Target, a bacterial carrier domain-containing protein: MTNEEITGKVQEIFRDVFQAPELVINPEMTANDVDKWDSLTHLTMIARVEEAFGFRFKLKEMVKMKNVGDMLIIINEKVNA

Starting antibody Fv: VH: QVQLQESGPGLVKPSETLSLTCTVSGFSLSGTSWHWVRQAPGKGLEWLGVILSSGLSAYNTPFTSRLTISVDTSKNQFSLKLSSVTAADTAVYYCARRDLRGNVHWGQGTLVTVSS VL: EIVLTQSPDFQSVTPKEKVTITCRASQSVFRFLHWYQQKPDQSPKLLIKHASERASGIPSRFSGSGSGTDFTLTINSLEAEDAATYYCQQTASFPHTFGQGTKLEIK

A model of the two together, with the target as the first chain:
Amino acid sequence: MTNEEITGKVQEIFRDVFQAPELVINPEMTANDVDKWDSLTHLTMIARVEEAFGFRFKLKEMVKMKNVGDMLIIINEKVNA
Amino acid sequence: QVQLQESGPGLVKPSETLSLTCTVSGFSLSGTSWHWVRQAPGKGLEWLGVILSSGLSAYNTPFTSRLTISVDTSKNQFSLKLSSVTAADTAVYYCARRDLRGNVHWGQGTLVTVSS
Amino acid sequence: EIVLTQSPDFQSVTPKEKVTITCRASQSVFRFLHWYQQKPDQSPKLLIKHASERASGIPSRFSGSGSGTDFTLTINSLEAEDAATYYCQQTASFPHTFGQGTKLEIK
């Protein structure tokens, strides 16, 4: 799965969960950049990513994840390993 | 439309496990979050934790060692187990649903008394 | 953990008067602050979500304002049925927390 395919899937999840149909994700993006990104929508987004890519984040991966770029790296490692 | 109903024993002995089930009707469990909140007699609301239909959960800090929230999507149910209870765990227990738009629906609540 | 402090704890009010209740957060919750009404022996009921958005079916006499750390719930013309306890809640971070509550009674 290419980085472009991964990014596209994550972007659609973000648009739905955060109710932001025009949102374009970027690697430096954090919760501060997205209007509806609170603790609960964060958890919901994590669940949607796990379902879409068929893996589970480890607790320490979730704690260390600082931005969307960190998440995209983890997804790539999990789906292309 | 959306209905949540708490069920379980109203009396639990100290040191035992409090176990409650929330039965949901009127929609699917997917796409929303499921919460447990309690209220001791004469006291305020205390958030216990949340679970998603996927099983992903988060718990309030004092409860991380005693609390398990689980979901059974085939029965449209989610549940709470609180181990090693004391009289301080006597409360009305509410289940609640929160959607992505921030709307909240509450169950009617069930009183659980911890007593010998 | 984000502590929410409400003021006042208790208020006895005359019908048709304006009531304000405040909620102060120990750190910024942005606009992820919600207000609930709870009448005796009833479940809580959502009044205001995201600081200022009235929930469906809530009378227009209820309004919310604020962002960051300072929030206000206003009842512009108190009705007898508004006698209840009011709670703020933040969802900016886990654990979710509630304020201690403000009890309103009718004089």

The site centres on a helical stretch of the target carrying S39, L40, L43, T44, I46 and A47. Just before it runs a loop, D35 to D38, rich in charged residues, and around the edges lie residues such as V17, Q19, N32 and E50.

Antibody residues take the prefix H: or L: for the heavy or light chain, and target residues have none. Numbering is sequential along each chain, with no antibody scheme applied. Every structure and binding change here is computed rather than measured. Each mutant is built on the best design so far, called the parent, and compared with it.

Problem: Does L:F32Y/L:T91L compromise binding relative to the parent?

Solution: Yes, predicted binding falls sharply. In the parent, L:F32 of CDR-L1 lies against the D35 to D38 loop, while L:T91 of CDR-L3 hydrogen-bonds to D38 and S39. Tyrosine adds a hydroxyl and leucine removes one, but the mutant has no reliable modelled pose, and neither mutation can be blamed alone.

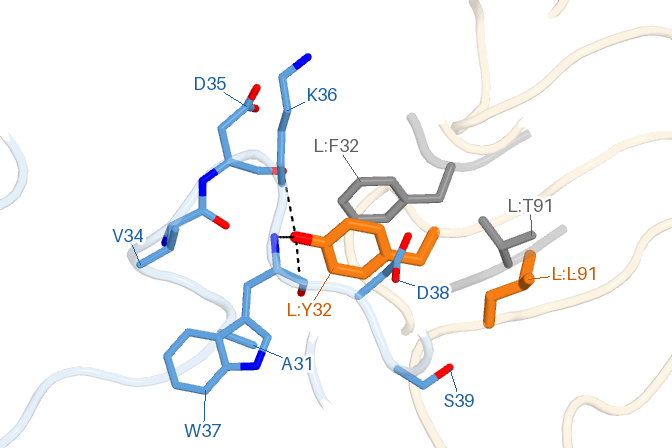
L:F32Y/L:T91L beside target D35 to S39, with old side chains in gray, new ones in orange and target residues in blue. Each close-up shows one of several predicted models, with close polar atoms joined by dashes; some don't hold up in repeat predictions, and the text doesn't count them.

Problem: Claim: L:F94Q is a better binder than the parent. Agree or disagree?

Solution: Disagree; it is predicted to bind far worse. L:F94 in CDR-L3 rests against S39 and L43. The glutamine mutant cannot be placed with confidence, but a polar amide is plausibly a poor substitute for a ring on this greasy surface.

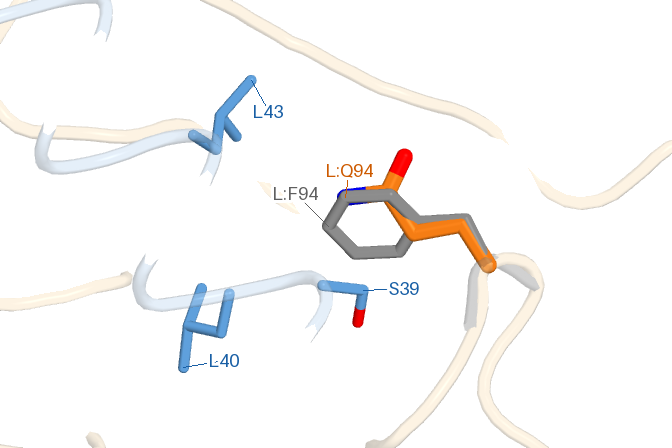
L:F94Q laid onto the parent's pose, with target S39, L40 and L43.

Problem: How would you characterise the impact of H:L52F on the bound state?

Solution: The modelled bound state is strongly destabilised. H:L52 in CDR-H2 sits against L43 and T44. Phenylalanine is also hydrophobic, so its larger, flatter shape may be the trouble, though there is no dependable pose to confirm that.

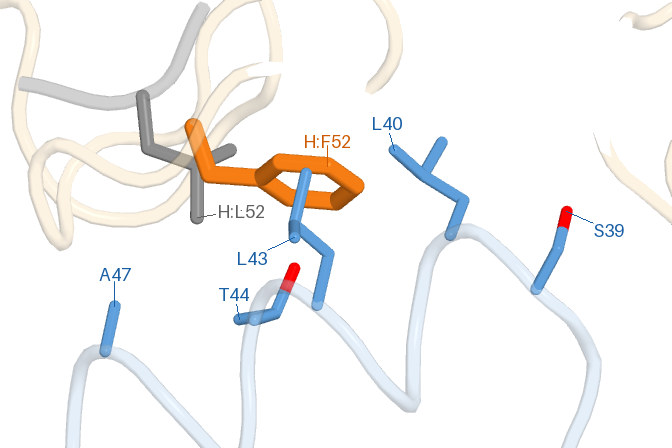
H:L52F laid onto the parent's pose, near target L40, L43, T44 and A47.

Problem: Would you keep H:L52H or drop it?

Solution: Drop it; predicted binding suffers badly. Again the pose is uncertain. With both a polar ring and a nonpolar one failing, the space beside L43 seems to prefer leucine's branched, aliphatic shape.

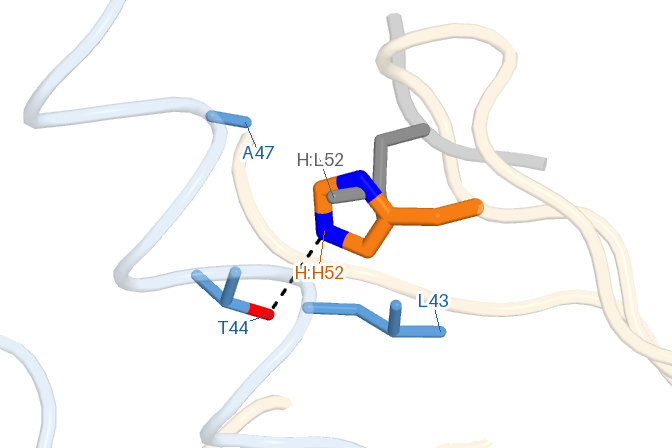
H:L52H with target L43, T44 and A47.

Problem: Is H:L100P a neutral change as far as binding goes?

Solution: No, it is predicted to be detrimental. H:L100 in CDR-H3 makes a hydrophobic contact with V17. Proline has less reach and restricts the loop's backbone. Either could matter, and no trustworthy pose emerges to decide between them.

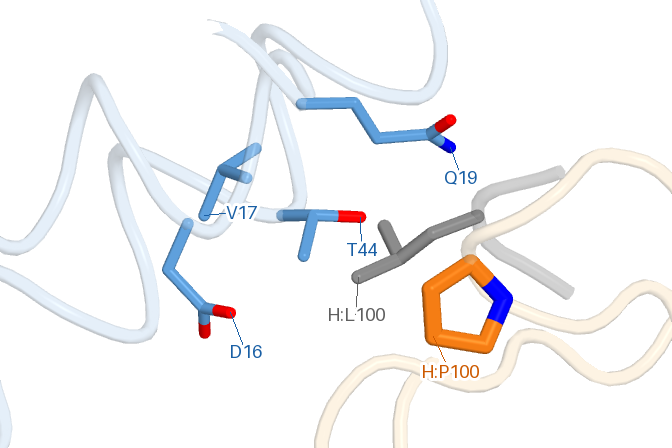
H:L100P with target D16, V17, Q19 and T44.

Problem: Does H:L100Q/L:T91D weaken binding relative to the parent?

Solution: Yes, the computed loss is large. Glutamine puts a polar group where leucine met V17, and aspartate puts a negative charge where threonine bonded to the acidic D38. Both look unfavorable, but they come together and the pose is unresolved.

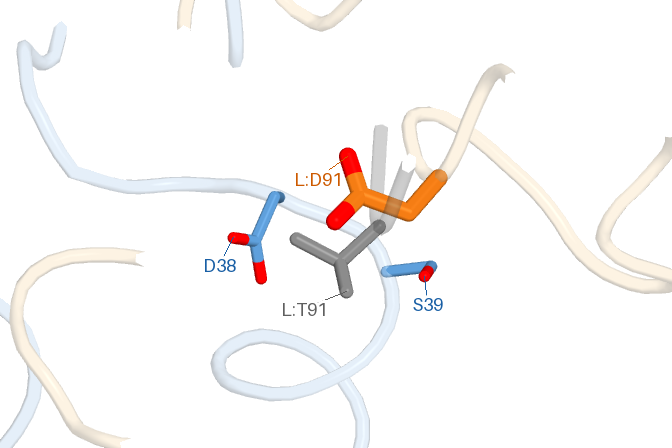
The L:T91D mutation with target D38 and S39.

Problem: Claim: L:A92K binds better than the parent. Agree or disagree?

Solution: Agree, it is predicted to bind far better, and it becomes the parent. Alanine and lysine make the same backbone-to-backbone hydrogen bond from CDR-L3 to S39. Elsewhere, L40 trades its contact with H:S33 for one with H:V50. A positive charge near D38 may help, but no salt bridge appears, and the contacts do not explain so large a gain.

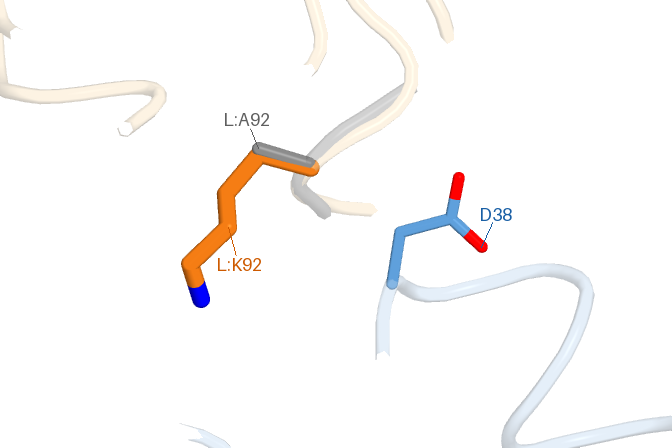
L:A92K beside target D38.

Problem: What does L:F94A do to the bound state?

Solution: It greatly destabilises the modelled complex. In this parent the ring covers S39, L40 and L43, whereas alanine only grazes S39. Neighbouring contacts rearrange too, and a backbone hydrogen bond from L:T91 to S39 is lost. Together with the glutamine result, this suggests the position needs nonpolar bulk.

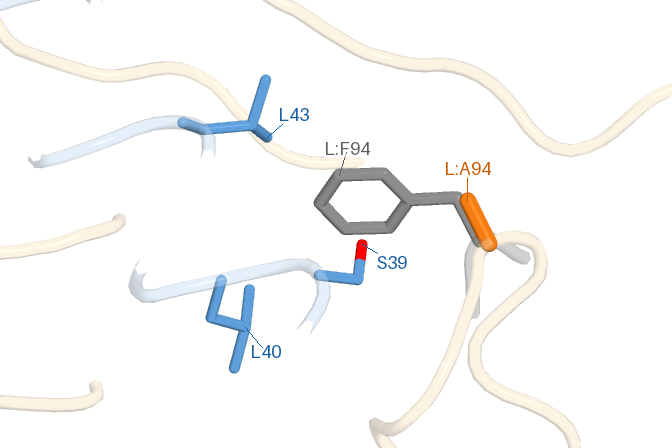
L:F94A with target S39, L40 and L43.

Problem: Would you keep L:H96L or drop it?

Solution: Keep it; predicted binding improves, making this the new parent. L:H96 in CDR-L3 hydrogen-bonds to S39 and touches L40. Leucine gives up the bond but stays against L40, which gains contact with L:T91 and loses it with H:V50. A more hydrophobic setting for L40 seems to be worth more than that hydrogen bond.

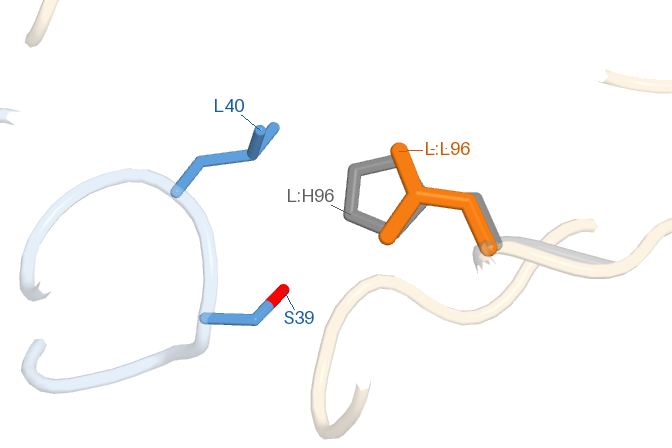
L:H96L with target S39 and L40.

Problem: Is H:H35I/L:K92L neutral for binding?

Solution: No, it is computed to be very damaging. H:H35 in CDR-H1 presses against L40, which isoleucine hardly reaches. L:L92 keeps the backbone bond to S39 but lacks lysine's charge. The pose also shifts, and L:T91 comes away from L40. The cost cannot be divided between the mutations.

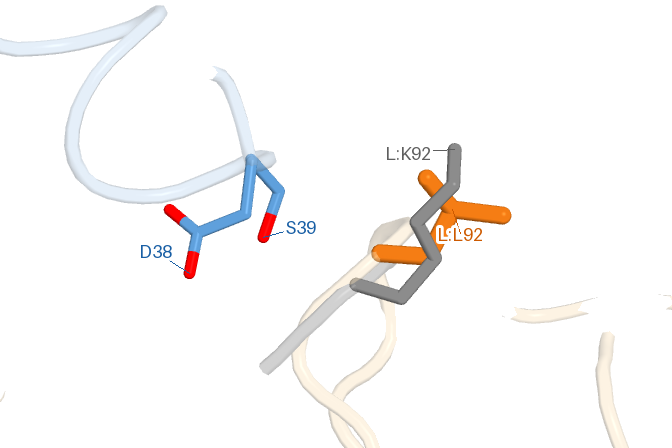
The L:K92L mutation with target D38 and S39.

Problem: Does L:F32H/L:K92A compromise binding relative to the parent?

Solution: No, it about matches it in the prediction, so the parent stays. L:H32 swaps phenylalanine's broad coverage of the loop for a hydrogen bond to the W37 backbone, while still touching D38. L:A92 loses the backbone bond to S39, and H:V50 returns to L40. Given lysine's earlier benefit, histidine may be compensating, or lysine may matter less in this background.

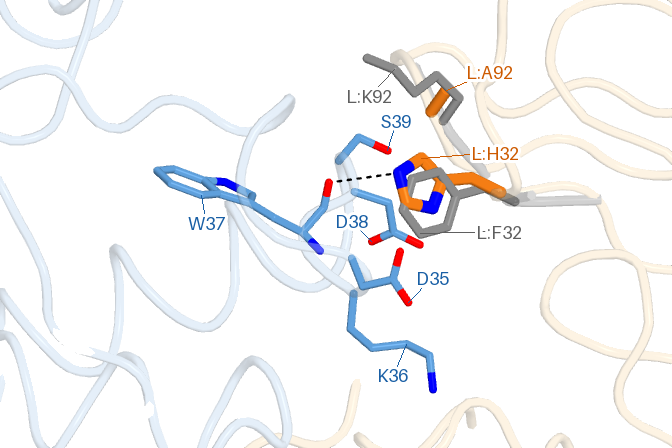
L:F32H/L:K92A along target D35 to S39.

Problem: Claim: H:L56R/L:F30R is a better binder than the parent. Agree or disagree?

Solution: Agree, it is expected to bind better, and both mutations pass into the parent. In CDR-H2, H:L56 lies against L43, I46 and A47. Arginine keeps the L43 contact, forms a salt bridge with E50 and hydrogen-bonds to the F57 backbone, although it comes close to the like charge of the target's own R56.

In CDR-L1, L:R30 touches N32 as phenylalanine does and adds hydrogen bonds to the backbone of A31 and V34. Contacts also form between H:V50 and L40, and between H:R101 and Q19. Both arginines find polar partners at the rim, so either or both could supply the gain.

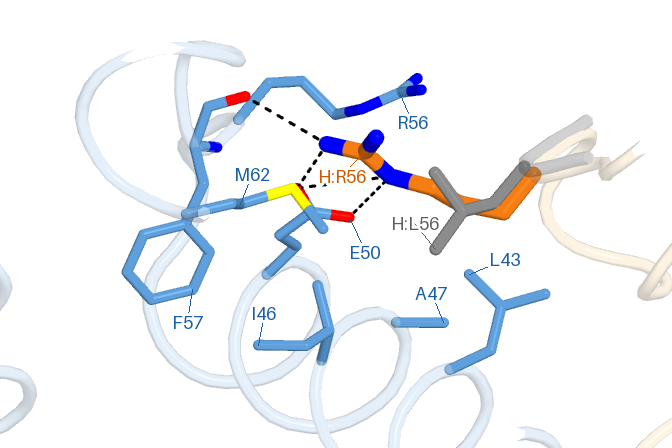
The H:L56R mutation among target L43, I46, A47, E50, R56 and F57.

Problem: How would you describe the effect of L:F94M on the bound state?

Solution: Its predicted stability is essentially unaltered, and the parent keeps phenylalanine. Methionine holds on to S39 but not L40 or L43, so those contacts alone cannot explain alanine's failure. A sizeable nonpolar side chain seems to be enough, aromatic or not.

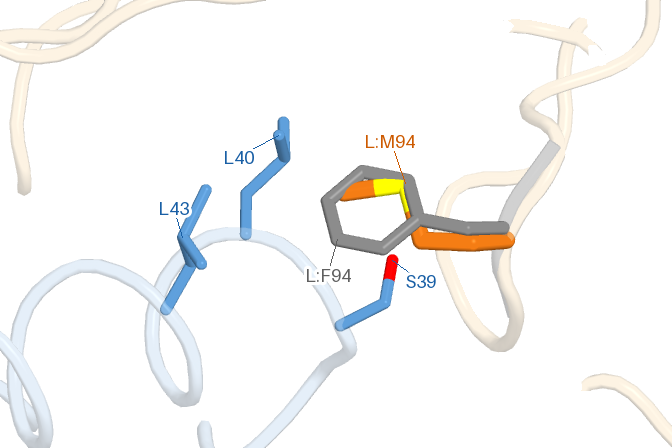
L:F94M with target S39, L40 and L43.

Problem: Would you keep or drop L:T91L on its own?

Solution: Drop it; computed binding suffers heavily. Leucine preserves the backbone hydrogen bonding to S39 but loses threonine's bond to D38 and its contact with L40. A new salt bridge from H:R98 to D38 does not make up the difference. A small, uncharged hydrogen-bond donor appears to suit this spot, which also fits the earlier double mutants carrying leucine or aspartate here.

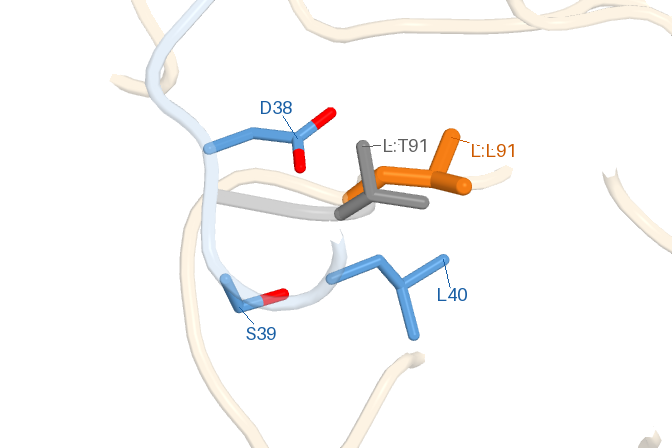
L:T91L with target D38, S39 and L40.

Problem: Is L:R31S/L:F32D a neutral change?

Solution: No, it is detrimental in the prediction. Serine loses the salt bridge from L:R31 to D35 and finds no lasting partner. Aspartate gives up most of the ring's contact with the loop and sets a negative charge beside D38, while H:R101 loses a hydrogen bond to Q19. Both mutations make CDR-L1 less positive opposite an acidic patch, a likely cost, though their shares are unknown.

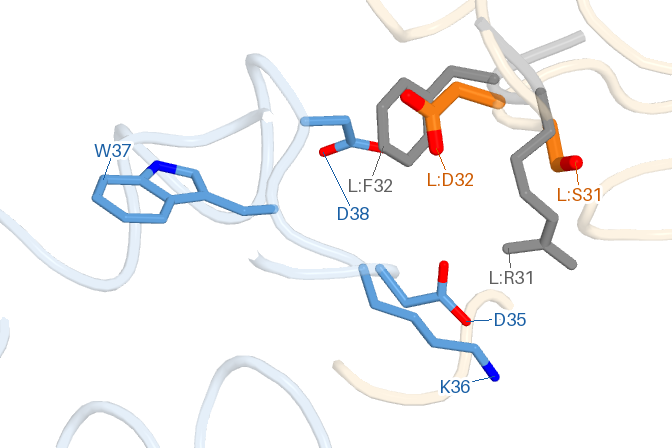
L:R31S/L:F32D with target D35, K36, W37 and D38.

Problem: Does H:V50S compromise binding?

Solution: No, predicted binding roughly matches that of the parent, which is retained. H:V50 in CDR-H2 leans on L40, and serine only brushes it. This contact has come and gone in other mutants, so it probably contributes little.

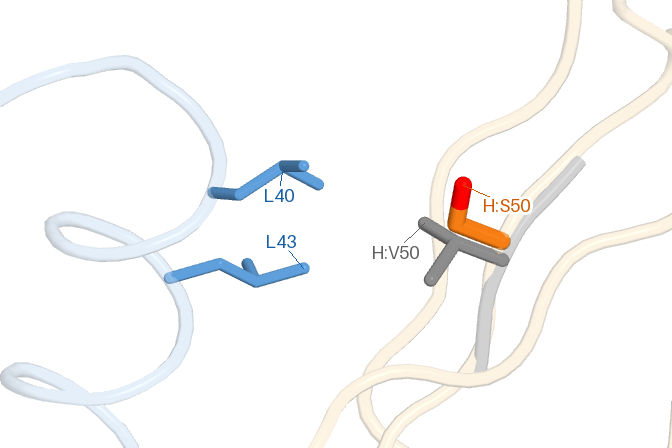
H:V50S with target L40 and L43.

Problem: Claim: H:R56K binds better than the parent. Agree or disagree?

Solution: Disagree; it is predicted to be about equal, and arginine stays. Lysine keeps the E50 salt bridge and the L43 contact. It loses the bond to the F57 backbone, but touches I46 and A47 and avoids the close approach to target R56. What the two share, a long chain ending in a positive charge, may be what counts.

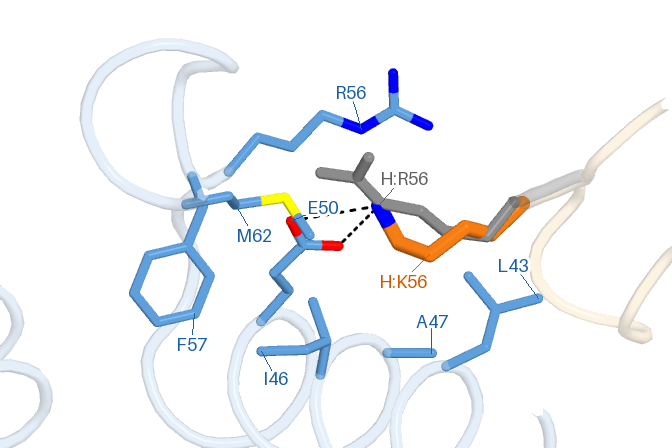
H:R56K among target L43, I46, A47, E50, R56 and F57.

The best design overall is H:L56R/L:F30R/L:A92K/L:H96L. It has a confidently modelled interface and is predicted to bind far better than the start.

Its sequence: VH: QVQLQESGPGLVKPSETLSLTCTVSGFSLSGTSWHWVRQAPGKGLEWLGVILSSGRSAYNTPFTSRLTISVDTSKNQFSLKLSSVTAADTAVYYCARRDLRGNVHWGQGTLVTVSS VL: EIVLTQSPDFQSVTPKEKVTITCRASQSVRRFLHWYQQKPDQSPKLLIKHASERASGIPSRFSGSGSGTDFTLTINSLEAEDAATYYCQQTKSFPLTFGQGTKLEIK

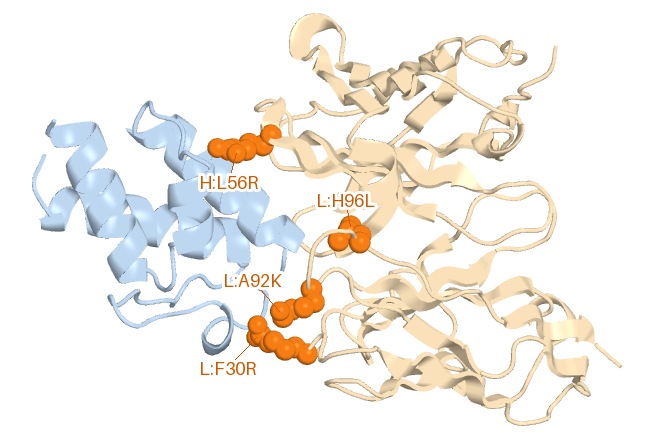
The whole final complex, with the target in pale blue, the antibody in pale orange and side chains that differ from the start as orange spheres.

So what does this target want from a binder? At the centre, the predictions favor a CDR-L3 that grips S39 through its backbone, with threonine at L:91 bonding to D38. Lysine is favored at L:92, although alanine is tolerated alongside L:F32H. Around L40 and L43 they favor nonpolar side chains of suitable shape: leucine at L:96 and H:52, and phenylalanine or methionine at L:94. Leucine at H:100 is worth keeping against V17, as is histidine at H:35 against L40, though the latter was changed only in a pair. H:50 accepts valine or serine.

At the rim, the predictions favor long, positively charged side chains: arginine or lysine at H:56 for E50, and arginines at L:30 and L:31 for the stretch from A31 to D35, with a ring at L:32 lying along the loop. Much of this rim evidence comes from paired mutations. The things to avoid, by the same predictions, are acidic residues facing D38, leucine at L:91, a small or polar residue at L:94, rings at H:52 and proline at H:100.